Researcher: The target is a toxin from an unclassified Micavibrio, possibly just one domain of it: MSENYQIEFSARAEKDFKSIQRYTLKTYGEKQVWIYTGMLKEDLRKLEENPKLYGHVRPDIPQIYRAYKIGEHSLIYRIEDQTVYLIAILHGSMDFTSQLKT

The binder is a nanobody, numbered sequentially rather than by an antibody scheme: QVQLVESGGGLVRPGGSLRLSCAASGSIASFSNVGWYRQAPGKQRELVARILAGVIIMYADSVKGRFTISRDNAKNAVYLQMNSLKPEDTAVYYCNARKSPDVPLSYWGQGTQVTVSS

Predicted structure:
Amino acid sequence: MSENYQIEFSARAEKDFKSIQRYTLKTYGEKQVWIYTGMLKEDLRKLEENPKLYGHVRPDIPQIYRAYKIGEHSLIYRIEDQTVYLIAILHGSMDFTSQLKT
Amino acid sequence: QVQLVESGGGLVRPGGSLRLSCAASGSIASFSNVGWYRQAPGKQRELVARILAGVIIMYADSVKGRFTISRDNAKNAVYLQMNSLKPEDTAVYYCNARKSPDVPLSYWGQGTQVTVSS
């Protein structure tokens, strides 16, 4: 009932999100920014409900992290108690290993 | 340090409206996370509404479509507009602010009582 998780953004994840918004606005316009933000909100609701069901571990990142695909990006997060802590939002073309070292 | 003070609670009939205000003693313009939580007697505190990463607004399912969170940096305040109130909305409502997810500091107000009763 009250087992929903809380979502928290790291400073890196906030920066990634804002960069995606700026790129989307410049490349596709305001309407696409609203669509992407709506998709993110819906996917965050899924992670609030069951972050172990929707996201998956990956061999190219530390096993404490899970990845959930949203469009051309992946939400990278860890679960700590009742918190889903977003650590990055990475484009699928990136080398996830190198992105999460720094 | 920052102190948060909630106001605007009270007794209201079902279907009524209230607007909660959260006044900060310090600037909250740089706080990326602000929110409202509530706690009914005998229950755990639960999220009502949050603003994440400065722009992402999230609501508990039970209040979606009825409640609206907003912030006004010029007035150094966070608001919760509560419409179509139901008896199950009865609780103490708390304001919360967190400067950054990477900093372990968050601030809570002392709460304001909302009672919805016929």

How does it sit?

Modeller: All structures and binding effects here are computed, not measured in a laboratory. The binder's CDR2 covers a hydrophobic patch formed by the target's strand residues Ile7 and Phe9 and helix residues Phe17, Leu40 and Leu44. CDR3 meets the target's Phe9 to Ala11 and Tyr85, while CDR1 hydrogen-bonds to its Glu8 and Glu14. The binder's Arg50 and Arg98 form salt bridges with that same Glu8.

Researcher: The first step is Val55→Ser in CDR2, where valine rests against the target's Phe17. What happens?

Modeller: It is computed to be favorable and becomes the current lead. Ser55 hydrogen-bonds to the target's Gln21, although binder Asn33 loses its bond to the target's Glu8. A small hydroxyl probably suits this polar edge of the patch.

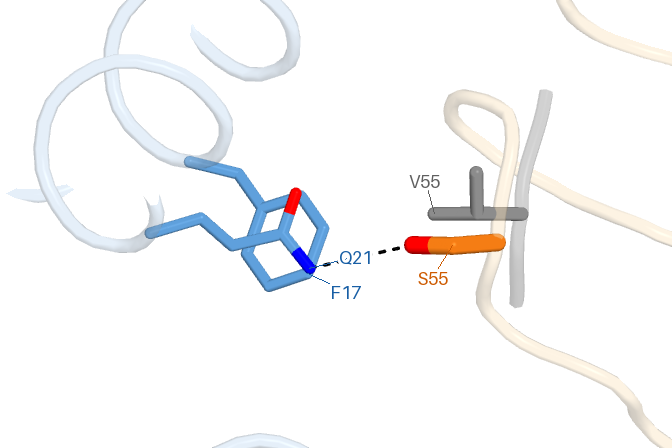
Val55→Ser near the target's Phe17 and Gln21, with the old side chain gray, the new one orange and target residues blue. Dashes in these pictures mark polar contacts in a single prediction; only those that persist from model to model count as bonds in the text.

Researcher: Ala53, also in CDR2, touches the target's Phe9, Glu14 and Phe17. What about Ala53→Val?

Modeller: That is computed to be strongly unfavorable, and alanine stays. No reliable binding arrangement emerges, so the reason is conjecture: a space that fits one methyl group may not take a branched side chain.

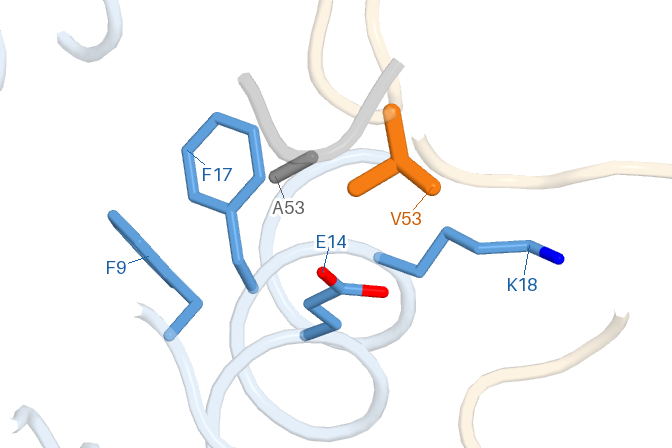
Ala53→Val with the target's Phe9, Glu14, Phe17 and Lys18.

Researcher: Ser32 in CDR1 hydrogen-bonds to the target's Glu14. How does Ser32→Arg fare?

Modeller: The replacement is computed to be unfavorable and is dropped. Arginine forms a salt bridge with Glu14 but also approaches the target's Lys18, and binder Asp102 loses its bond to the target's Tyr85. Repulsion from the lysine may outweigh the new charge pair.

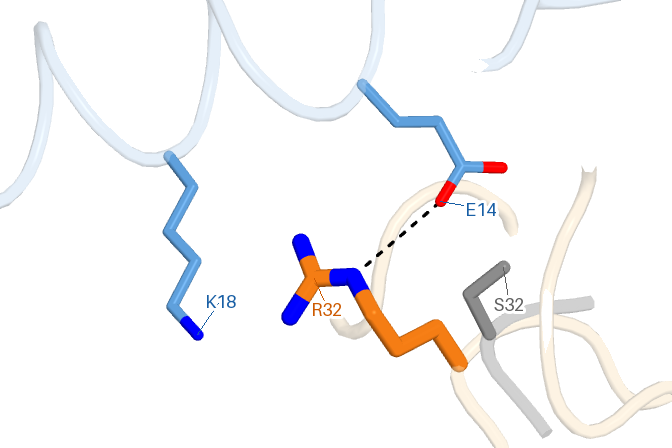
Ser32→Arg beside the target's Glu14 and Lys18.

Researcher: Asp102 in CDR3 lies against the target's Ser10 and Ala11, hydrogen-bonding to the Ala11 backbone and Tyr85. And Asp102→Met?

Modeller: It is computed to be very unfavorable, with no dependable placement of the binder, so aspartate remains. Methionine is longer and a poor hydrogen-bond acceptor, which plausibly removes an anchor on this target loop.

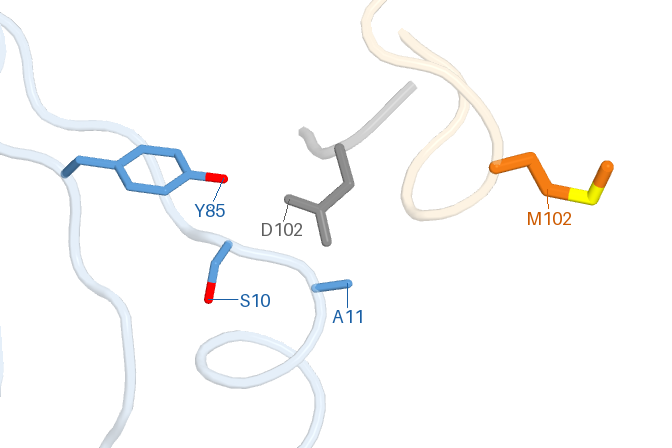
Asp102→Met with the target's Ser10, Ala11 and Tyr85.

Researcher: Take Met58→Gln + Ser106→Asn. Met58 in CDR2 leans on the target's Leu44, and Ser106 in CDR3 has no stable target contact.

Modeller: The pair is computed to be favorable, and both enter the current lead. Gln58 hydrogen-bonds to the target's Glu48, while Asn106 makes no lasting contact. The binder's Ile57 backbone now bonds to the target's Lys41, and binder Ser100 engages the target's Ser10 and Ala11. A few contacts go, including Asp102's bond to the target's Tyr85. An amide seems suited to the neighboring glutamate, but neither replacement can be credited alone.

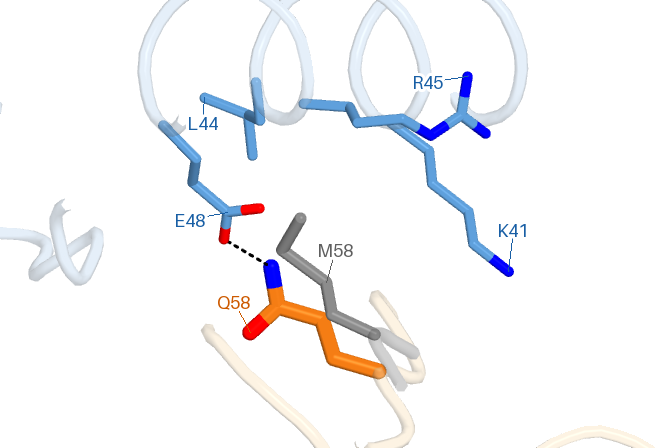
Met58→Gln among the target's Lys41, Leu44, Arg45 and Glu48.

Researcher: Leu52 in CDR2 sits on the target's Ile7 and Phe9. What does Leu52→Ile do?

Modeller: It is computed to be strongly unfavorable, so leucine stays. Isoleucine keeps Phe9 but misses Ile7. The binder's Ile57 and Ser100 lose their new contacts, despite gains at its Asp61 and Pro101. Branching closer to the backbone probably prevents the side chain from spanning both strand residues.

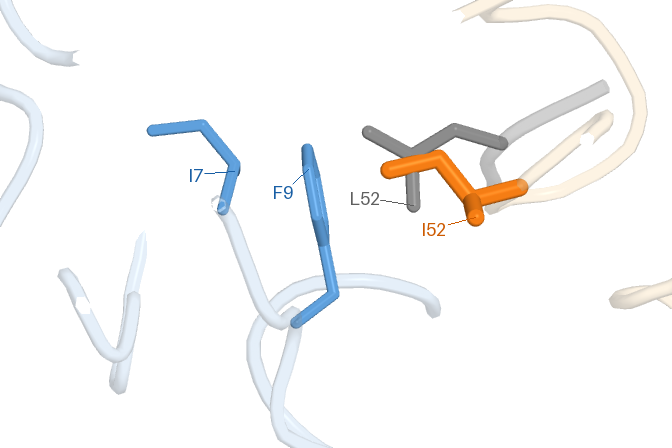
Leu52→Ile against the target's Ile7 and Phe9.

Researcher: And Leu52→Ile + Ser55→Val, where leucine touches the target's Ile7 and Phe9 and serine bonds to its Gln21?

Modeller: Together they are computed to be very unfavorable, leaving no credible pose, and neither is kept. Each residue has already fared worse than its alternative, so losses in packing and hydrogen bonding may add up.

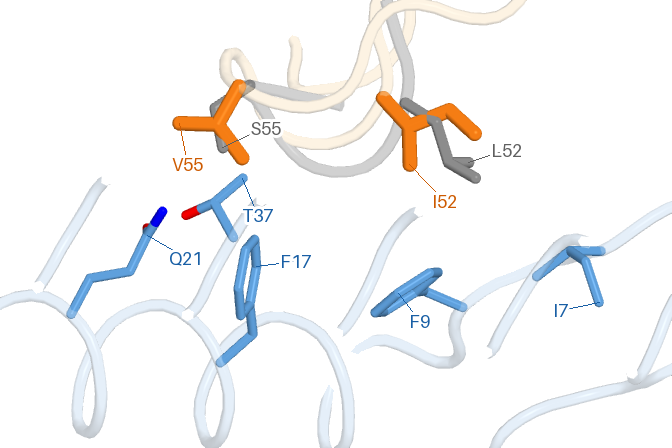
Leu52→Ile + Ser55→Val with the target's Ile7, Phe9, Phe17, Gln21 and Thr37.

Researcher: Consider Ala53→Ser + Ile57→Leu in CDR2. Ala53 now touches the target's Phe9 and Phe17, and Ile57 bonds through its backbone to the target's Lys41.

Modeller: This step is computed to be strongly unfavorable and is discarded. The binder has no convincing placement. A hydroxyl may sit poorly between aromatic rings, or leucine may shift the backbone; the two effects cannot be separated.

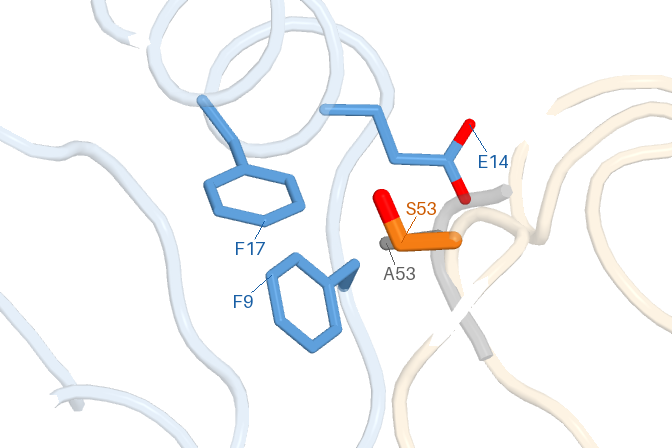
Ala53→Ser with the target's Phe9, Glu14 and Phe17.

Researcher: What about Ala53→Val on the current lead, where alanine meets those same two target rings?

Modeller: Again it is computed to be very unfavorable, without a trustworthy pose, and alanine stays. The repeat supports the inference that space here is tight.

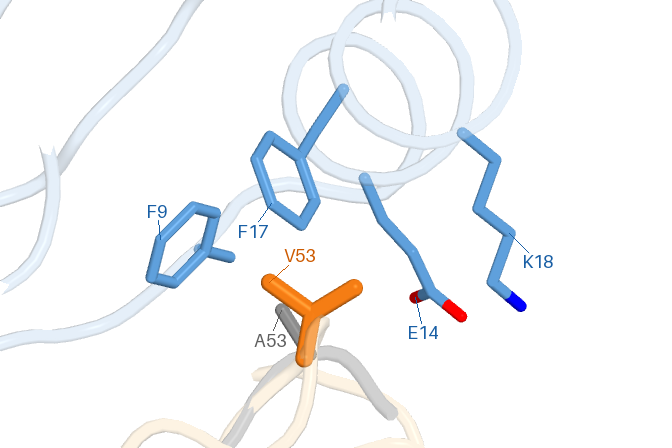
Ala53→Val near the target's Phe9, Glu14, Phe17 and Lys18.

Researcher: Pro101 in CDR3 rests on the target's Glu8 and Tyr85. How does Pro101→Gly come out?

Modeller: It is computed to be strongly unfavorable and is not adopted. Glycine only grazes the target's Ala11. Binder Ser100 gains a bond to the target's Glu14, but CDR2 loses contacts with the target's Ile7 and Lys41. Removing the side chain may loosen CDR3 and let the whole binder shift.

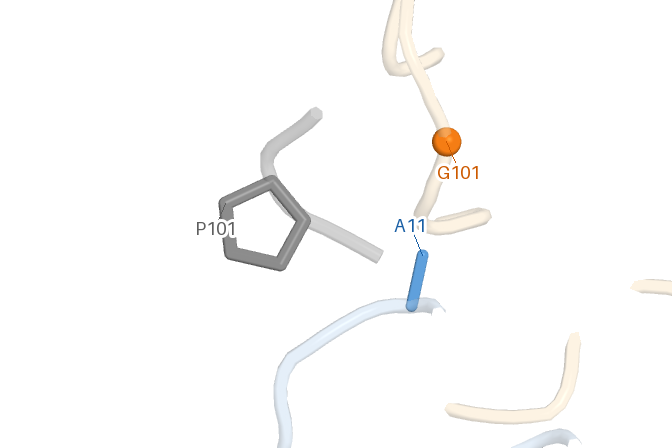
Pro101→Gly near the target's Ala11.

Researcher: Now Ile56→Leu + Arg98→Phe. Ile56 in CDR2 nestles among the target's Phe9, Phe17, Leu40, Lys41 and Leu44, and Arg98 in CDR3 forms a salt bridge with its Glu8.

Modeller: The combination is computed to be very unfavorable, with no reliable pose, so both original residues remain. Phenylalanine cannot form the salt bridge, and leucine may fit the pocket poorly. Either or both could be responsible.

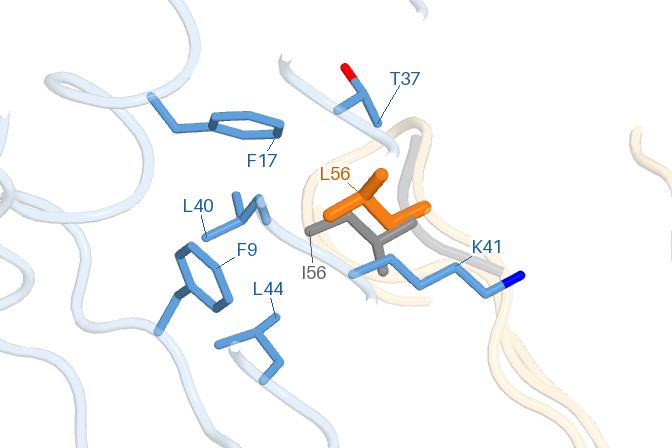
Ile56→Leu with the target's Phe9, Phe17, Thr37, Leu40, Lys41 and Leu44.

Researcher: Phe31 in CDR1 makes no consistent target contact. What about Phe31→Tyr?

Modeller: That is computed to be unfavorable, and phenylalanine stays. Tyrosine makes no consistent contact either. Binder Ala53 regains the target's Glu14, while binder Ser100 loses the target's Ser10 and Ala11. Direct contacts don't explain this; the effect may pass through loop shape.

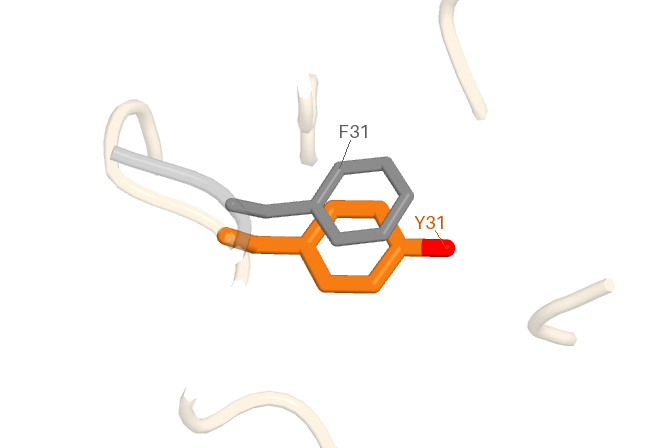
Close-up of Phe31→Tyr, with no target residue near enough to be drawn.

Researcher: What does Pro101→Ser do, with proline still against the target's Glu8 and Tyr85?

Modeller: It is computed to be favorable and joins the current lead. Ser101 keeps contact with Tyr85, makes a backbone-to-backbone hydrogen bond with the target's Phe9, and also bonds to the backbone of its Phe9 and Ser10. Proline has no backbone NH to donate. Glycine has one yet fared poorly, so serine's hydroxyl and lesser flexibility probably matter too.

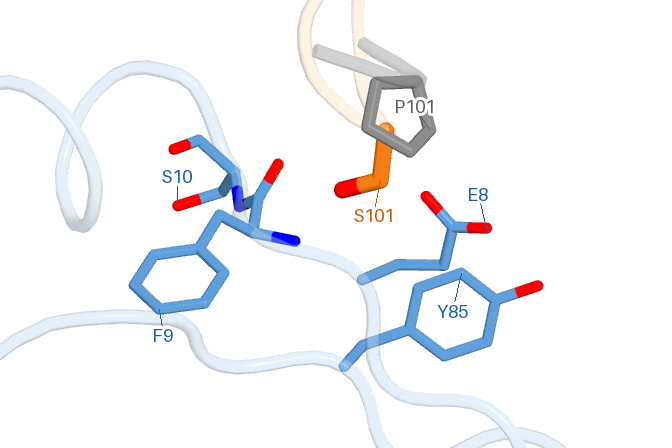
Pro101→Ser with the target's Glu8, Phe9, Ser10 and Tyr85.

Researcher: Asn33 in CDR1 now hydrogen-bonds to the target's Glu14. And Asn33→Val?

Modeller: The replacement is computed to be strongly unfavorable, and asparagine stays. No dependable pose appears. Valine's side chain cannot donate a hydrogen bond, so it probably leaves the glutamate facing a nonpolar group.

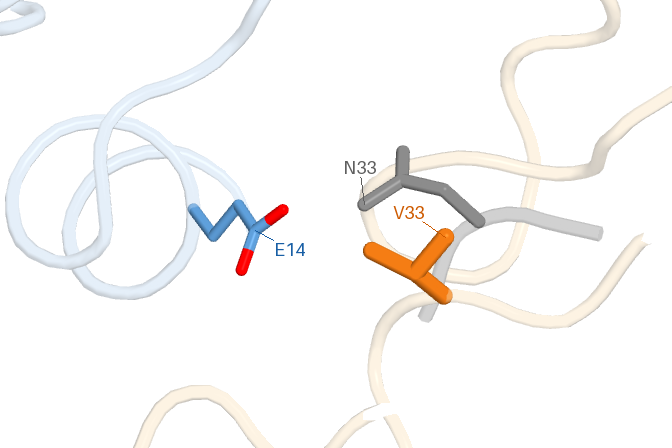
Asn33→Val beside the target's Glu14.

Researcher: Take Arg50→His + Ser55→Thr in CDR2. Arginine bonds to the backbone of the target's Ile7, and serine to its Gln21.

Modeller: This pair is computed to be unfavorable and is set aside. His50 lies against the target's Gln6, and Thr55 only brushes its Phe17, Gln21 and Lys41. The binder gains other contacts with the target's Gln6 and Ile7, but its Ile56 loses the target's Phe9. The new contacts apparently fail to offset that and the lost hydrogen bonds, though neither replacement is isolated.

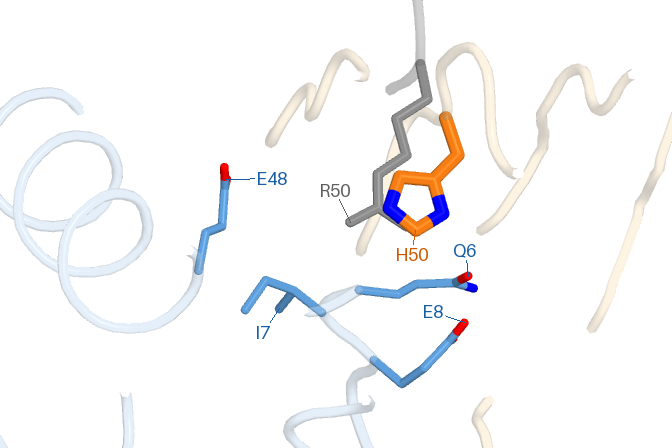
Arg50→His with the target's Gln6, Ile7, Glu8 and Glu48.

Researcher: How does Leu52→Ile fare on the current lead, where leucine still spans the target's Ile7 and Phe9?

Modeller: It is computed to be unfavorable, though less severely than before, and leucine stays. Isoleucine again keeps Phe9 and loses Ile7, consistent with shape mattering as well as hydrophobicity.

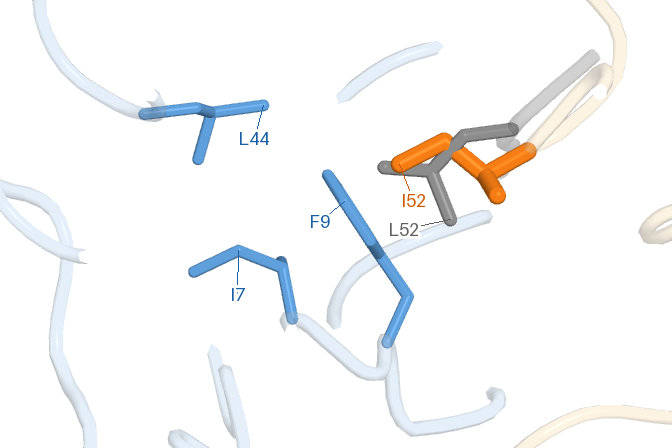
Leu52→Ile with the target's Ile7, Phe9 and Leu44.

Researcher: Which design is best overall?

Modeller: The one carrying Val55→Ser + Met58→Gln + Pro101→Ser + Ser106→Asn. It is computed to be far more favorable than the start, with moderate confidence in its interface: QVQLVESGGGLVRPGGSLRLSCAASGSIASFSNVGWYRQAPGKQRELVARILAGSIIQYADSVKGRFTISRDNAKNAVYLQMNSLKPEDTAVYYCNARKSSDVPLNYWGQGTQVTVSS

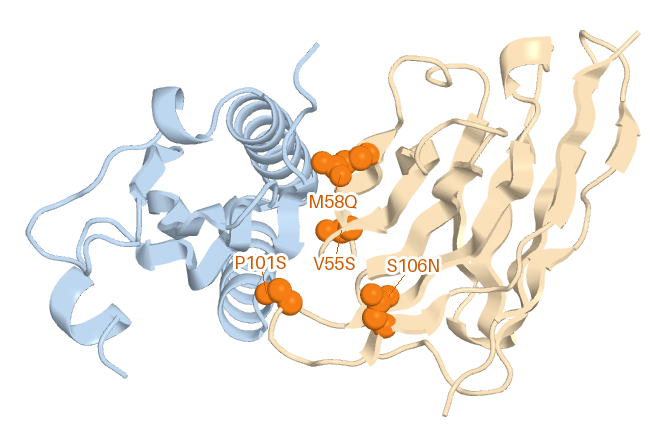
The final complex, with the target pale blue, the binder pale orange and the side chains that differ from the start as orange spheres.

Researcher: What does this target want from a binder?

Modeller: The predictions favor a closely fitted hydrophobic center in CDR2: Leu52 across the target's Ile7 and Phe9, a small Ala53 against its Phe9, and Ile56 in the pocket lined by its Phe9, Phe17, Leu40 and Leu44.

Around that, they favor polar partners: binder Ser55 for the target's Gln21, and Ser32 and Asn33 for its Glu14. In CDR3, the binder's Ser100, Ser101 and Asp102 hydrogen-bond to the target backbone from Phe9 to Ala11. The best design also pairs binder Gln58 with the target's Glu48, Arg50 with its Ile7 backbone and Arg98 with its Glu8, although those positions, like 56, change only in combinations.

In the binder, the predictions argue against branching near the backbone at 52 or 53, nonpolar replacements at 33 or 102, glycine at 101, tyrosine at 31, and a long positive side chain at 32, close to the target's Lys18.